# Binding a DUF2891 protein with a helical minibinder

This site asks a binder to cover nonpolar side chains that lie among histidines, charged groups and exposed backbone. Burying the former is favorable, but polar neighbors that lose their water need new partners. The target is a DUF2891 domain-containing protein from Pseudomonadota, and the sequence may represent one domain of it.

Target sequence: MTTHYPDDAAIERLARGLIERSLPKSVWTHAAHFGAALWLLRAHGLSETTRRMPSIIRAYNEATATPNTDDSGYHETITLASLRAADALLAARPGAPLHEILDELMATTMGRPDWLLAHWSKAVLFSVAARRGWVEPDLAPFQP

Starting binder, 64 residues: MPLSPAERRRRAYRVARRLLERYGPDHVEVFVAISYRPPESFDGEPDVDHNDVIAAARELLRRR

Folding the sequences together gives this model.
Amino acid sequence: MTTHYPDDAAIERLARGLIERSLPKSVWTHAAHFGAALWLLRAHGLSETTRRMPSIIRAYNEATATPNTDDSGYHETITLASLRAADALLAARPGAPLHEILDELMATTMGRPDWLLAHWSKAVLFSVAARRGWVEPDLAPFQP
Amino acid sequence: MPLSPAERRRRAYRVARRLLERYGPDHVEVFVAISYRPPESFDGEPDVDHNDVIAAARELLRRR
């Protein structure tokens, strides 16, 4: 199993770097996305994290010259699906260190950036509607 | 030393082609859609402009 972060302090620094817009774009990886999500979920719960994450990601994108448009940047369906999946794993491992939960998550199919394409077709997932809001999966139920 | 626009584009296309070869079009479409850096990063081109790579990758996907 690959170790992505050495401890939860590293995951906290990651999440704070995202929020403060100081995190280098070069380390804003697929693993980093889930790591920051796990930290925010444990700190604030799913409801509050869901409310805050769109503005956090949009602001980070703006600070790193990443356009938020109908075909680039913030993506609501991907973001919400990812938060719900991470929250389910977090709830299944109460009290477990976040860096260990992340390593477990990354060892599953969720460790592939394209993992949501098992549930949404490309046409649906990459539509303007899916970017702007939640769109139900068209290929298979998304259970978290 | 700043790179010419042509050299910036050339490096961006080189990285985008490597991503397609290594991970396939599905991975690259997600990369383009949410503008994140892949885990294996830009081998040999660590300082290449991320948005140039997104633009090159989008064009390469369109041609397929």

All structures here are modeled rather than measured, so read every effect on binding as a prediction. The binder meets the target through helix 2, the following loop and helix 3. Edits always refer to the binder, and each mutant is built on and compared with the incumbent, the best design so far.

## Helix 2 and the adjoining loop

The first mutant is p.Glu29Trp/p.Val30Phe/p.Arg37Tyr/p.Asn51Glu. In helix 2, Glu29 pairs with target Lys122 and touches Phe126, while Val30 rests on target Pro113 and Asp114. Loop Arg37 meets target Ser26 and Trp28, and Asn51 in helix 3 hydrogen-bonds to the backbone of target Ala65. Relative to the starting design, predicted binding deteriorates. No reliable pose emerges, and the lost salt bridge is only one possible cause.

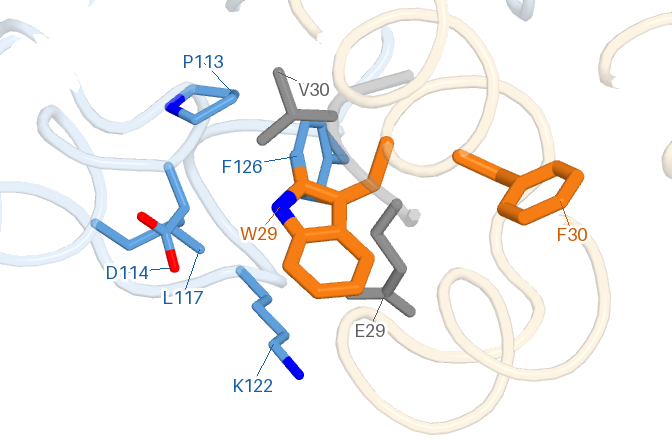
Edits p.Glu29Trp/p.Val30Phe, with old side chains gray, new ones orange, and target residues including Pro113, Lys122 and Phe126 blue. Dashes in these pictures mark polar contacts in a single prediction; the description keeps to bonds found in a majority of the models.

In p.Asp26Arg/p.Ser35Gln, the original aspartate pairs with target Lys122, touches Leu117 and lies near the like-charged Asp114. The serine's backbone hydrogen-bonds to target Lys25. In silico, these edits should lower affinity. The binder's placement is uncertain, but arginine may repel target Lys122.

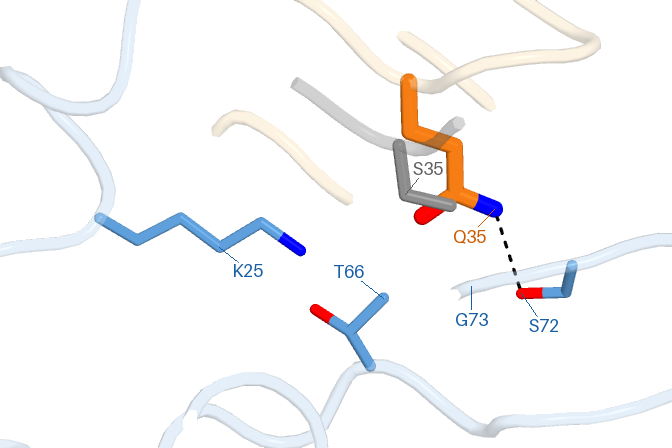
Edit p.Ser35Gln beside target Lys25, Thr66 and Ser72.

Mutant p.Asp26Gly/p.Tyr36Val/p.Asn51Asp/p.Arg58Ala revisits Asp26 and Asn51. It also replaces loop Tyr36, which lies against target Thr29, His30 and His33, and Arg58 of helix 3, which hydrogen-bonds to the backbone of target Asp71. Its modeled binding trails the incumbent's. With several contacts disturbed and no dependable pose, no single edit can be blamed.

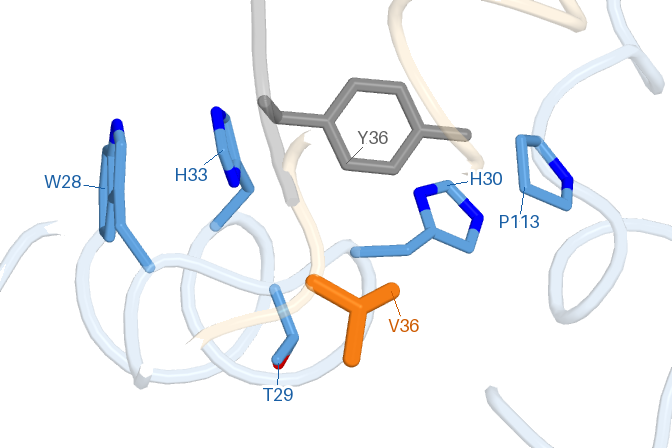
Edit p.Tyr36Val, overlaid on the earlier pose near target Thr29, His30 and His33.

The edits p.Asp26Tyr/p.Tyr36Gln exchange an acid paired with target Lys122 for a ring, and the ring against target His30 for an amide. Computed binding weakens. The geometry is unresolved, and losing either the charge or the packing could be responsible.

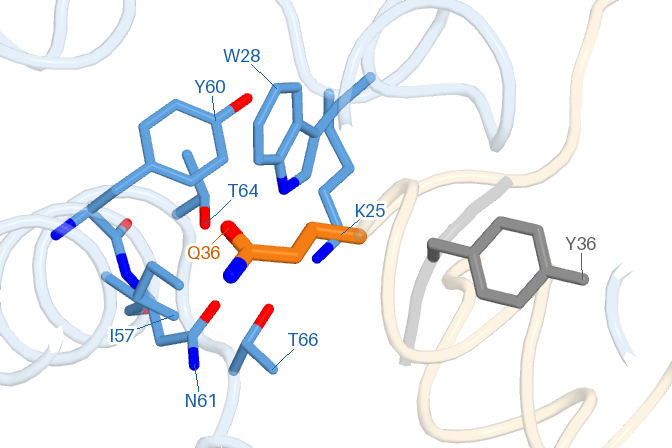
Edit p.Tyr36Gln, overlaid on the earlier pose near target Trp28, Tyr60 and Asn61.

## The target's Pro113 patch and the binder's helix 3

Mutant p.Val30Trp/p.Arg58Asn enlarges the residue on target Pro113 and shortens the one reaching target Asp71. In silico, affinity should fall. No pose is trustworthy, though tryptophan may be too bulky or asparagine too short.

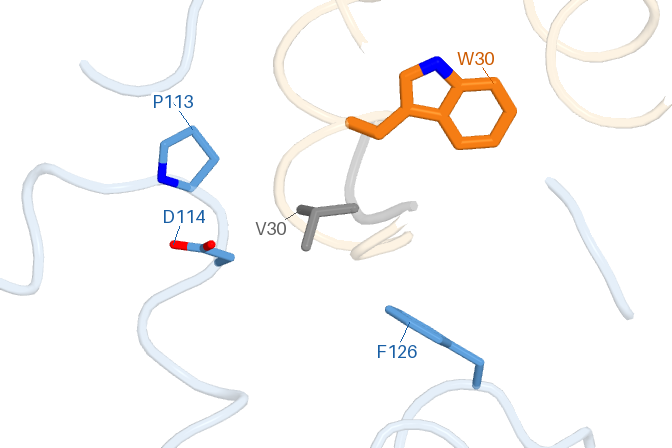
Edit p.Val30Trp, overlaid on the earlier pose near target Pro113, Asp114 and Phe126.

With p.Glu29Tyr/p.Tyr36Ile, the glutamate paired with target Lys122 becomes aromatic and the ring on target His30 becomes aliphatic. Predicted binding falls short of the incumbent's. The model settles on no arrangement, so the two effects cannot be separated.

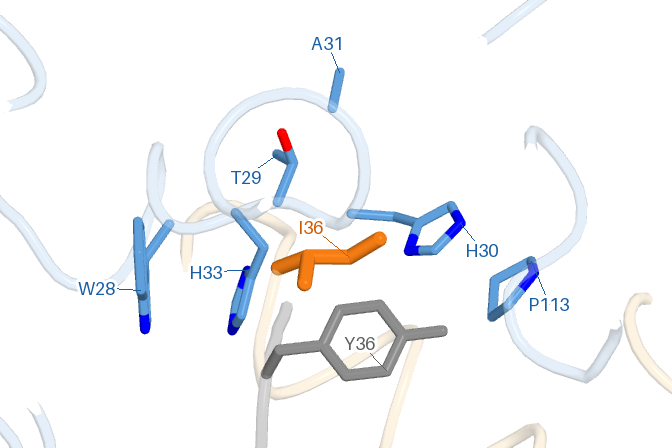
Edit p.Tyr36Ile, overlaid on the earlier pose near target Thr29, His30 and His33.

In p.His27Ala/p.Val30Phe/p.Ile34Leu/p.Asn51Gln, the outgoing His27 and Val30 touch target Pro113, Ile34 touches target Ile78, and Asn51 bonds to target Ala65. Modeled binding improves greatly, and this mutant becomes the incumbent. Phe30 keeps valine's contacts and extends to target Ile78, Leu117, Leu125 and Phe126. Leu34 adds target His75, and binder Ala33 gains a backbone hydrogen bond with target Gly73. Ala27 stays on target Pro113, while Gln51 only grazes the surface. Filling the nonpolar patch probably helps, but the first mutant also carries Phe30, so the accompanying edits matter.

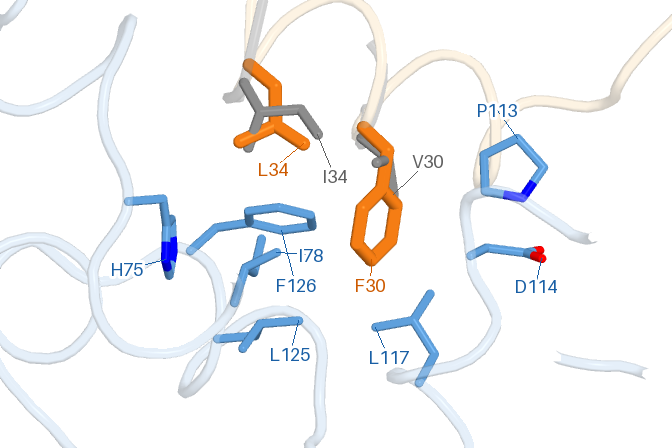
Edits p.Val30Phe/p.Ile34Leu among target His75, Ile78, Leu117, Leu125 and Phe126.

Mutant p.Phe30Met/p.Arg37Ala/p.Pro38Asn/p.Arg58Asn replaces that ring, the arginine on target Ser26, a loop proline brushing target Thr29, and the arginine now salt-bridged to target Asp71. In silico, affinity should drop sharply. No clear pose remains, and lost aromatic packing and charge pairing are both plausible causes.

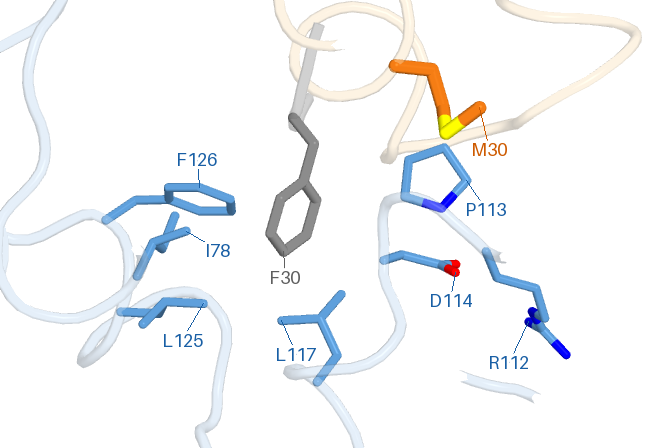
Edit p.Phe30Met, overlaid on the earlier pose near target Ile78, Leu117 and Phe126.

In p.Ala33Val/p.Leu34Phe/p.His50Met/p.Gln51Arg, the original Ala33 meets target Gly73, Phe126 and Arg131, and Leu34 meets target His75 and Ile78. On helix 3, His50 leans on target Lys25 and Gln51 skims target Ala65 to Pro67. Predicted binding lags far behind the incumbent's. Larger residues may crowd the end of helix 2, although there is no reliable pose to check.

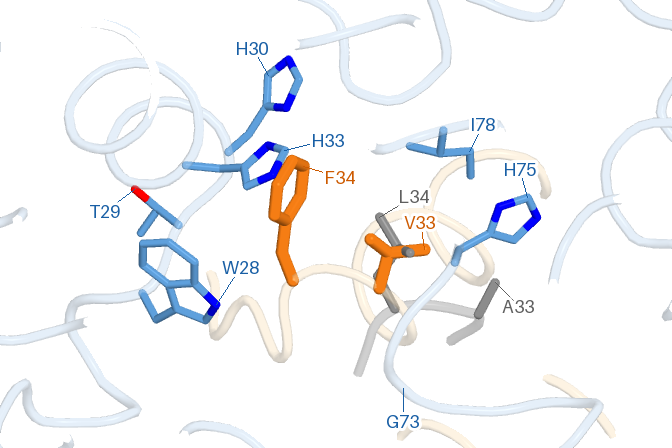
Edits p.Ala33Val/p.Leu34Phe, overlaid on the earlier pose near target Gly73, His75 and Ile78.

## The loop against target Ser26 to His33

Mutant p.Glu29Asp/p.Tyr36Trp shortens an acid paired with target Lys122 and enlarges the ring on target Thr29 and His30. Relative to the incumbent, computed binding is essentially unchanged, and the edits are not kept. Both new residues retain their partners, suggesting that similar chemistry is tolerated. Elsewhere, gains such as binder Phe42 on target Ser26 may offset losses such as the packing of binder Leu34.

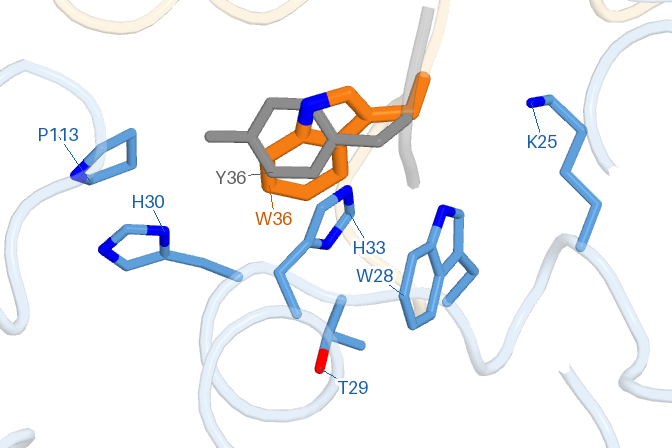
Edit p.Tyr36Trp beside target Thr29, His30 and His33.

The pair p.Leu34Phe/p.Tyr36Ala adds a ring where leucine touches target His75 and Ile78, and removes the one against target His30. In silico, it should reduce affinity substantially. The pose is indeterminate, but crowding at one position and a gap at the other could both contribute.

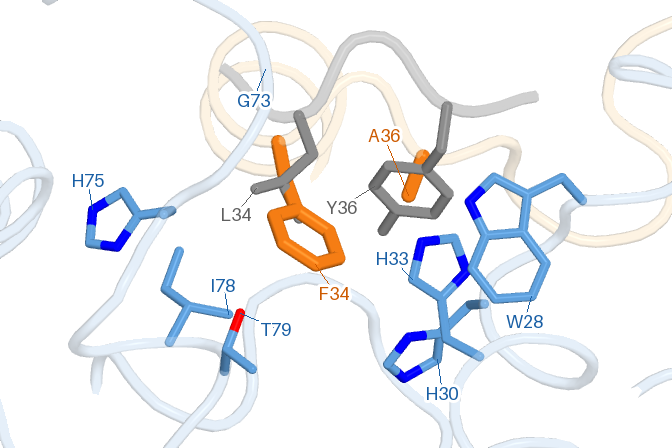
Edits p.Leu34Phe/p.Tyr36Ala with target His30, His33, His75 and Ile78.

In p.Phe31Tyr/p.Arg37Met, the helix 2 phenylalanine rests on target Pro113, while the arginine touches target Ser26 and shares a backbone hydrogen bond with Trp28. Predicted binding surpasses the incumbent's, and both edits carry forward. Tyr31 stays on target Pro113 and Met37 has no persistent partner, so the contacts do not explain the gain.

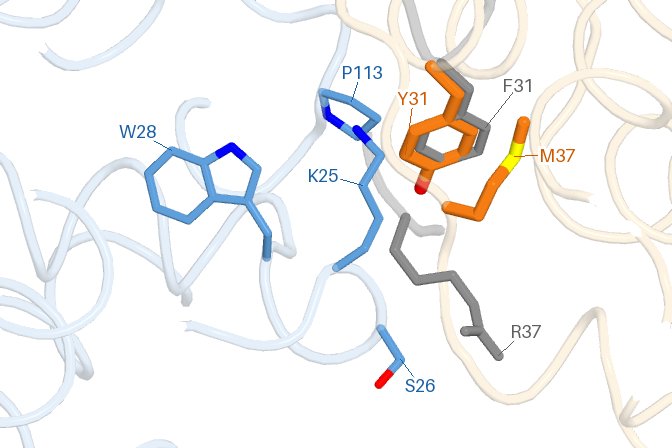
Edits p.Phe31Tyr/p.Arg37Met with target Ser26, Trp28 and Pro113.

## The helix-to-loop junction and its flanks

Mutant p.Ala33Ser/p.Ser35Gly alters the alanine against target Gly73, Phe126 and Arg131, and the serine now bonded to target Lys25 and Ser72. Modeled binding improves, making this the incumbent. Ser33 keeps alanine's contacts and adds a hydrogen bond to target Arg131. Gly35 retains the backbone bond to target Lys25 but gives up Ser72. The new hydroxyl, glycine's freedom to turn, or both may account for the result.

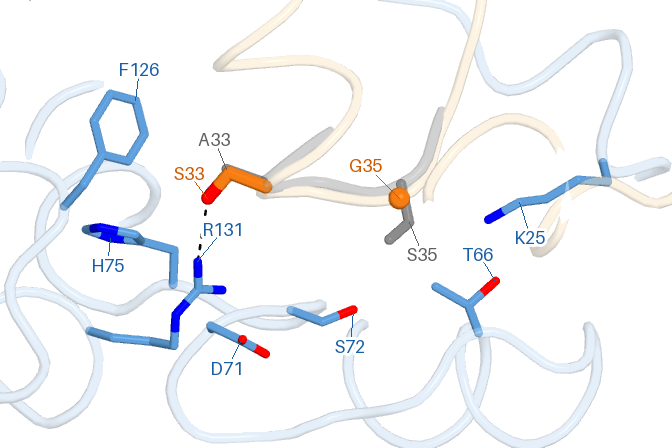
Edits p.Ala33Ser/p.Ser35Gly with target Lys25, Ser72, Phe126 and Arg131.

The edits p.Ser33Gln/p.Arg58Asn change the partners of target Arg131 and Asp71, respectively. In silico, they should lower affinity. Gln33 preserves serine's contacts whereas Asn58 has no lasting partner, which points to the lost salt bridge and hydrogen bond with target Asp71.

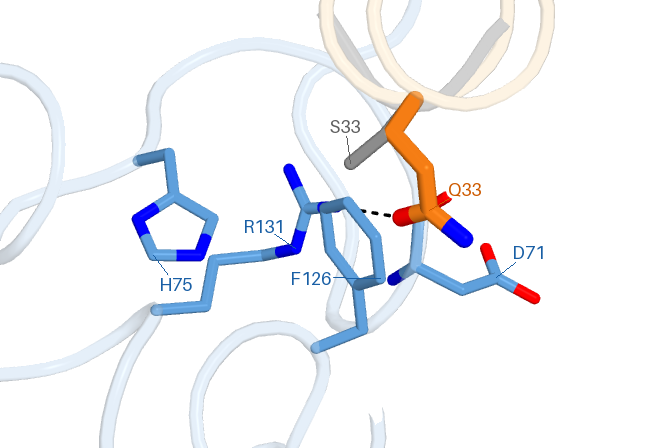
Edit p.Ser33Gln beside target Phe126 and Arg131.

Mutant p.Phe30Trp/p.Pro39Tyr enlarges the ring in the nonpolar patch and replaces a loop proline on target Ser26. Its computed binding trails the incumbent's by a wide margin. Trp30 reaches target Leu116 but leaves Leu117, Leu125 and Phe126, while Tyr39 stays on target Ser26. Side-chain hydrogen bonds to target Arg131 and His30 also disappear. The indole probably fits poorly, though Tyr39 may share the blame.

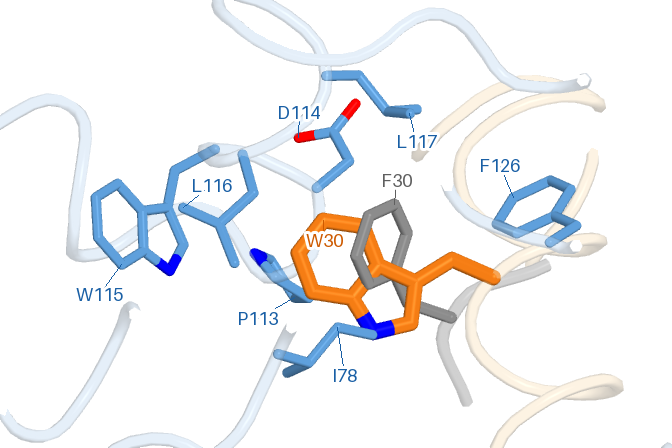
Edit p.Phe30Trp among target Ile78, Pro113, Leu116 and Phe126.

In p.Glu29Asp/p.Ser33Trp/p.Leu34His/p.Gly35Gln, the outgoing residues' partners include target Lys122, Arg131, Ile78 and Lys25, respectively. Predicted binding deteriorates severely. No convincing pose is found, perhaps because the junction cannot accommodate the added bulk.

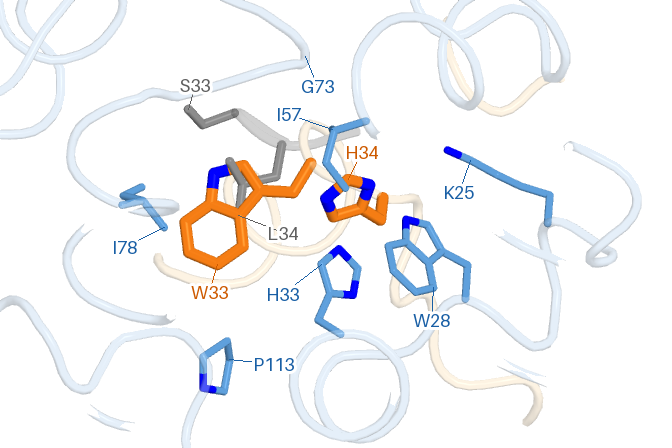
Edits p.Ser33Trp/p.Leu34His, overlaid on the earlier pose near target Trp28, Gly73 and Ile78.

Mutant p.Tyr36Leu/p.Pro39Tyr replaces the proline on target Ser26 and the tyrosine that covers target Thr29, His30 and His33 and hydrogen-bonds to His30. In silico, affinity should fall steeply. Leu36 touches only target Trp28 and His33, while Tyr39 remains on target Ser26. Losing the ring and its hydroxyl is a likely cause, but again the proline edit is not isolated.

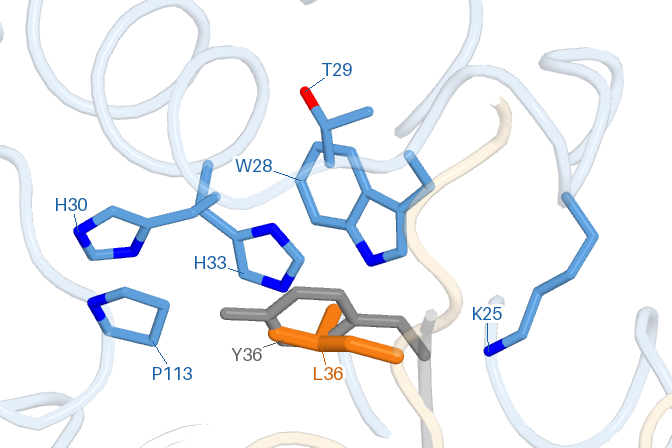
Edit p.Tyr36Leu beside target Trp28, His30 and His33.

## The whole interface

The best design carries p.His27Ala/p.Val30Phe/p.Phe31Tyr/p.Ala33Ser/p.Ile34Leu/p.Ser35Gly/p.Arg37Met/p.Asn51Gln. Its interface is modeled with confidence, and it is predicted to bind far better than the start.

Final sequence: MPLSPAERRRRAYRVARRLLERYGPDAVEFYVSLGYMPPESFDGEPDVDHQDVIAAARELLRRR

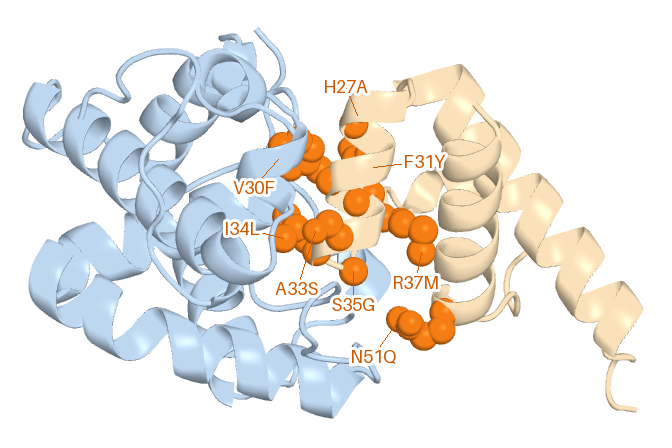
The final complex, with the target pale blue, the binder pale orange and side chains that differ from the start as orange spheres.

The predictions favor phenylalanine at binder position 30, spanning target Ile78, Pro113, Leu117, Leu125 and Phe126, with leucine alongside at 34. They favor an aromatic residue at 36 against target Thr29 and His30, either tyrosine or possibly tryptophan. At the junction, they prefer serine at 33, bonded to target Arg131, together with glycine at 35. Around this core, they support acids at 26 and 29 for target Lys122 and arginine at 58 for target Asp71. Binder Tyr31 and Met37 are favored as a pair, for no evident structural reason.

The predictions discourage tryptophan at 30, added bulk at 33 to 35, nonaromatic residues at 36, tyrosine at 39 and removal of the salt bridges. Because every mutant combines edits, each preference for a single position remains an inference.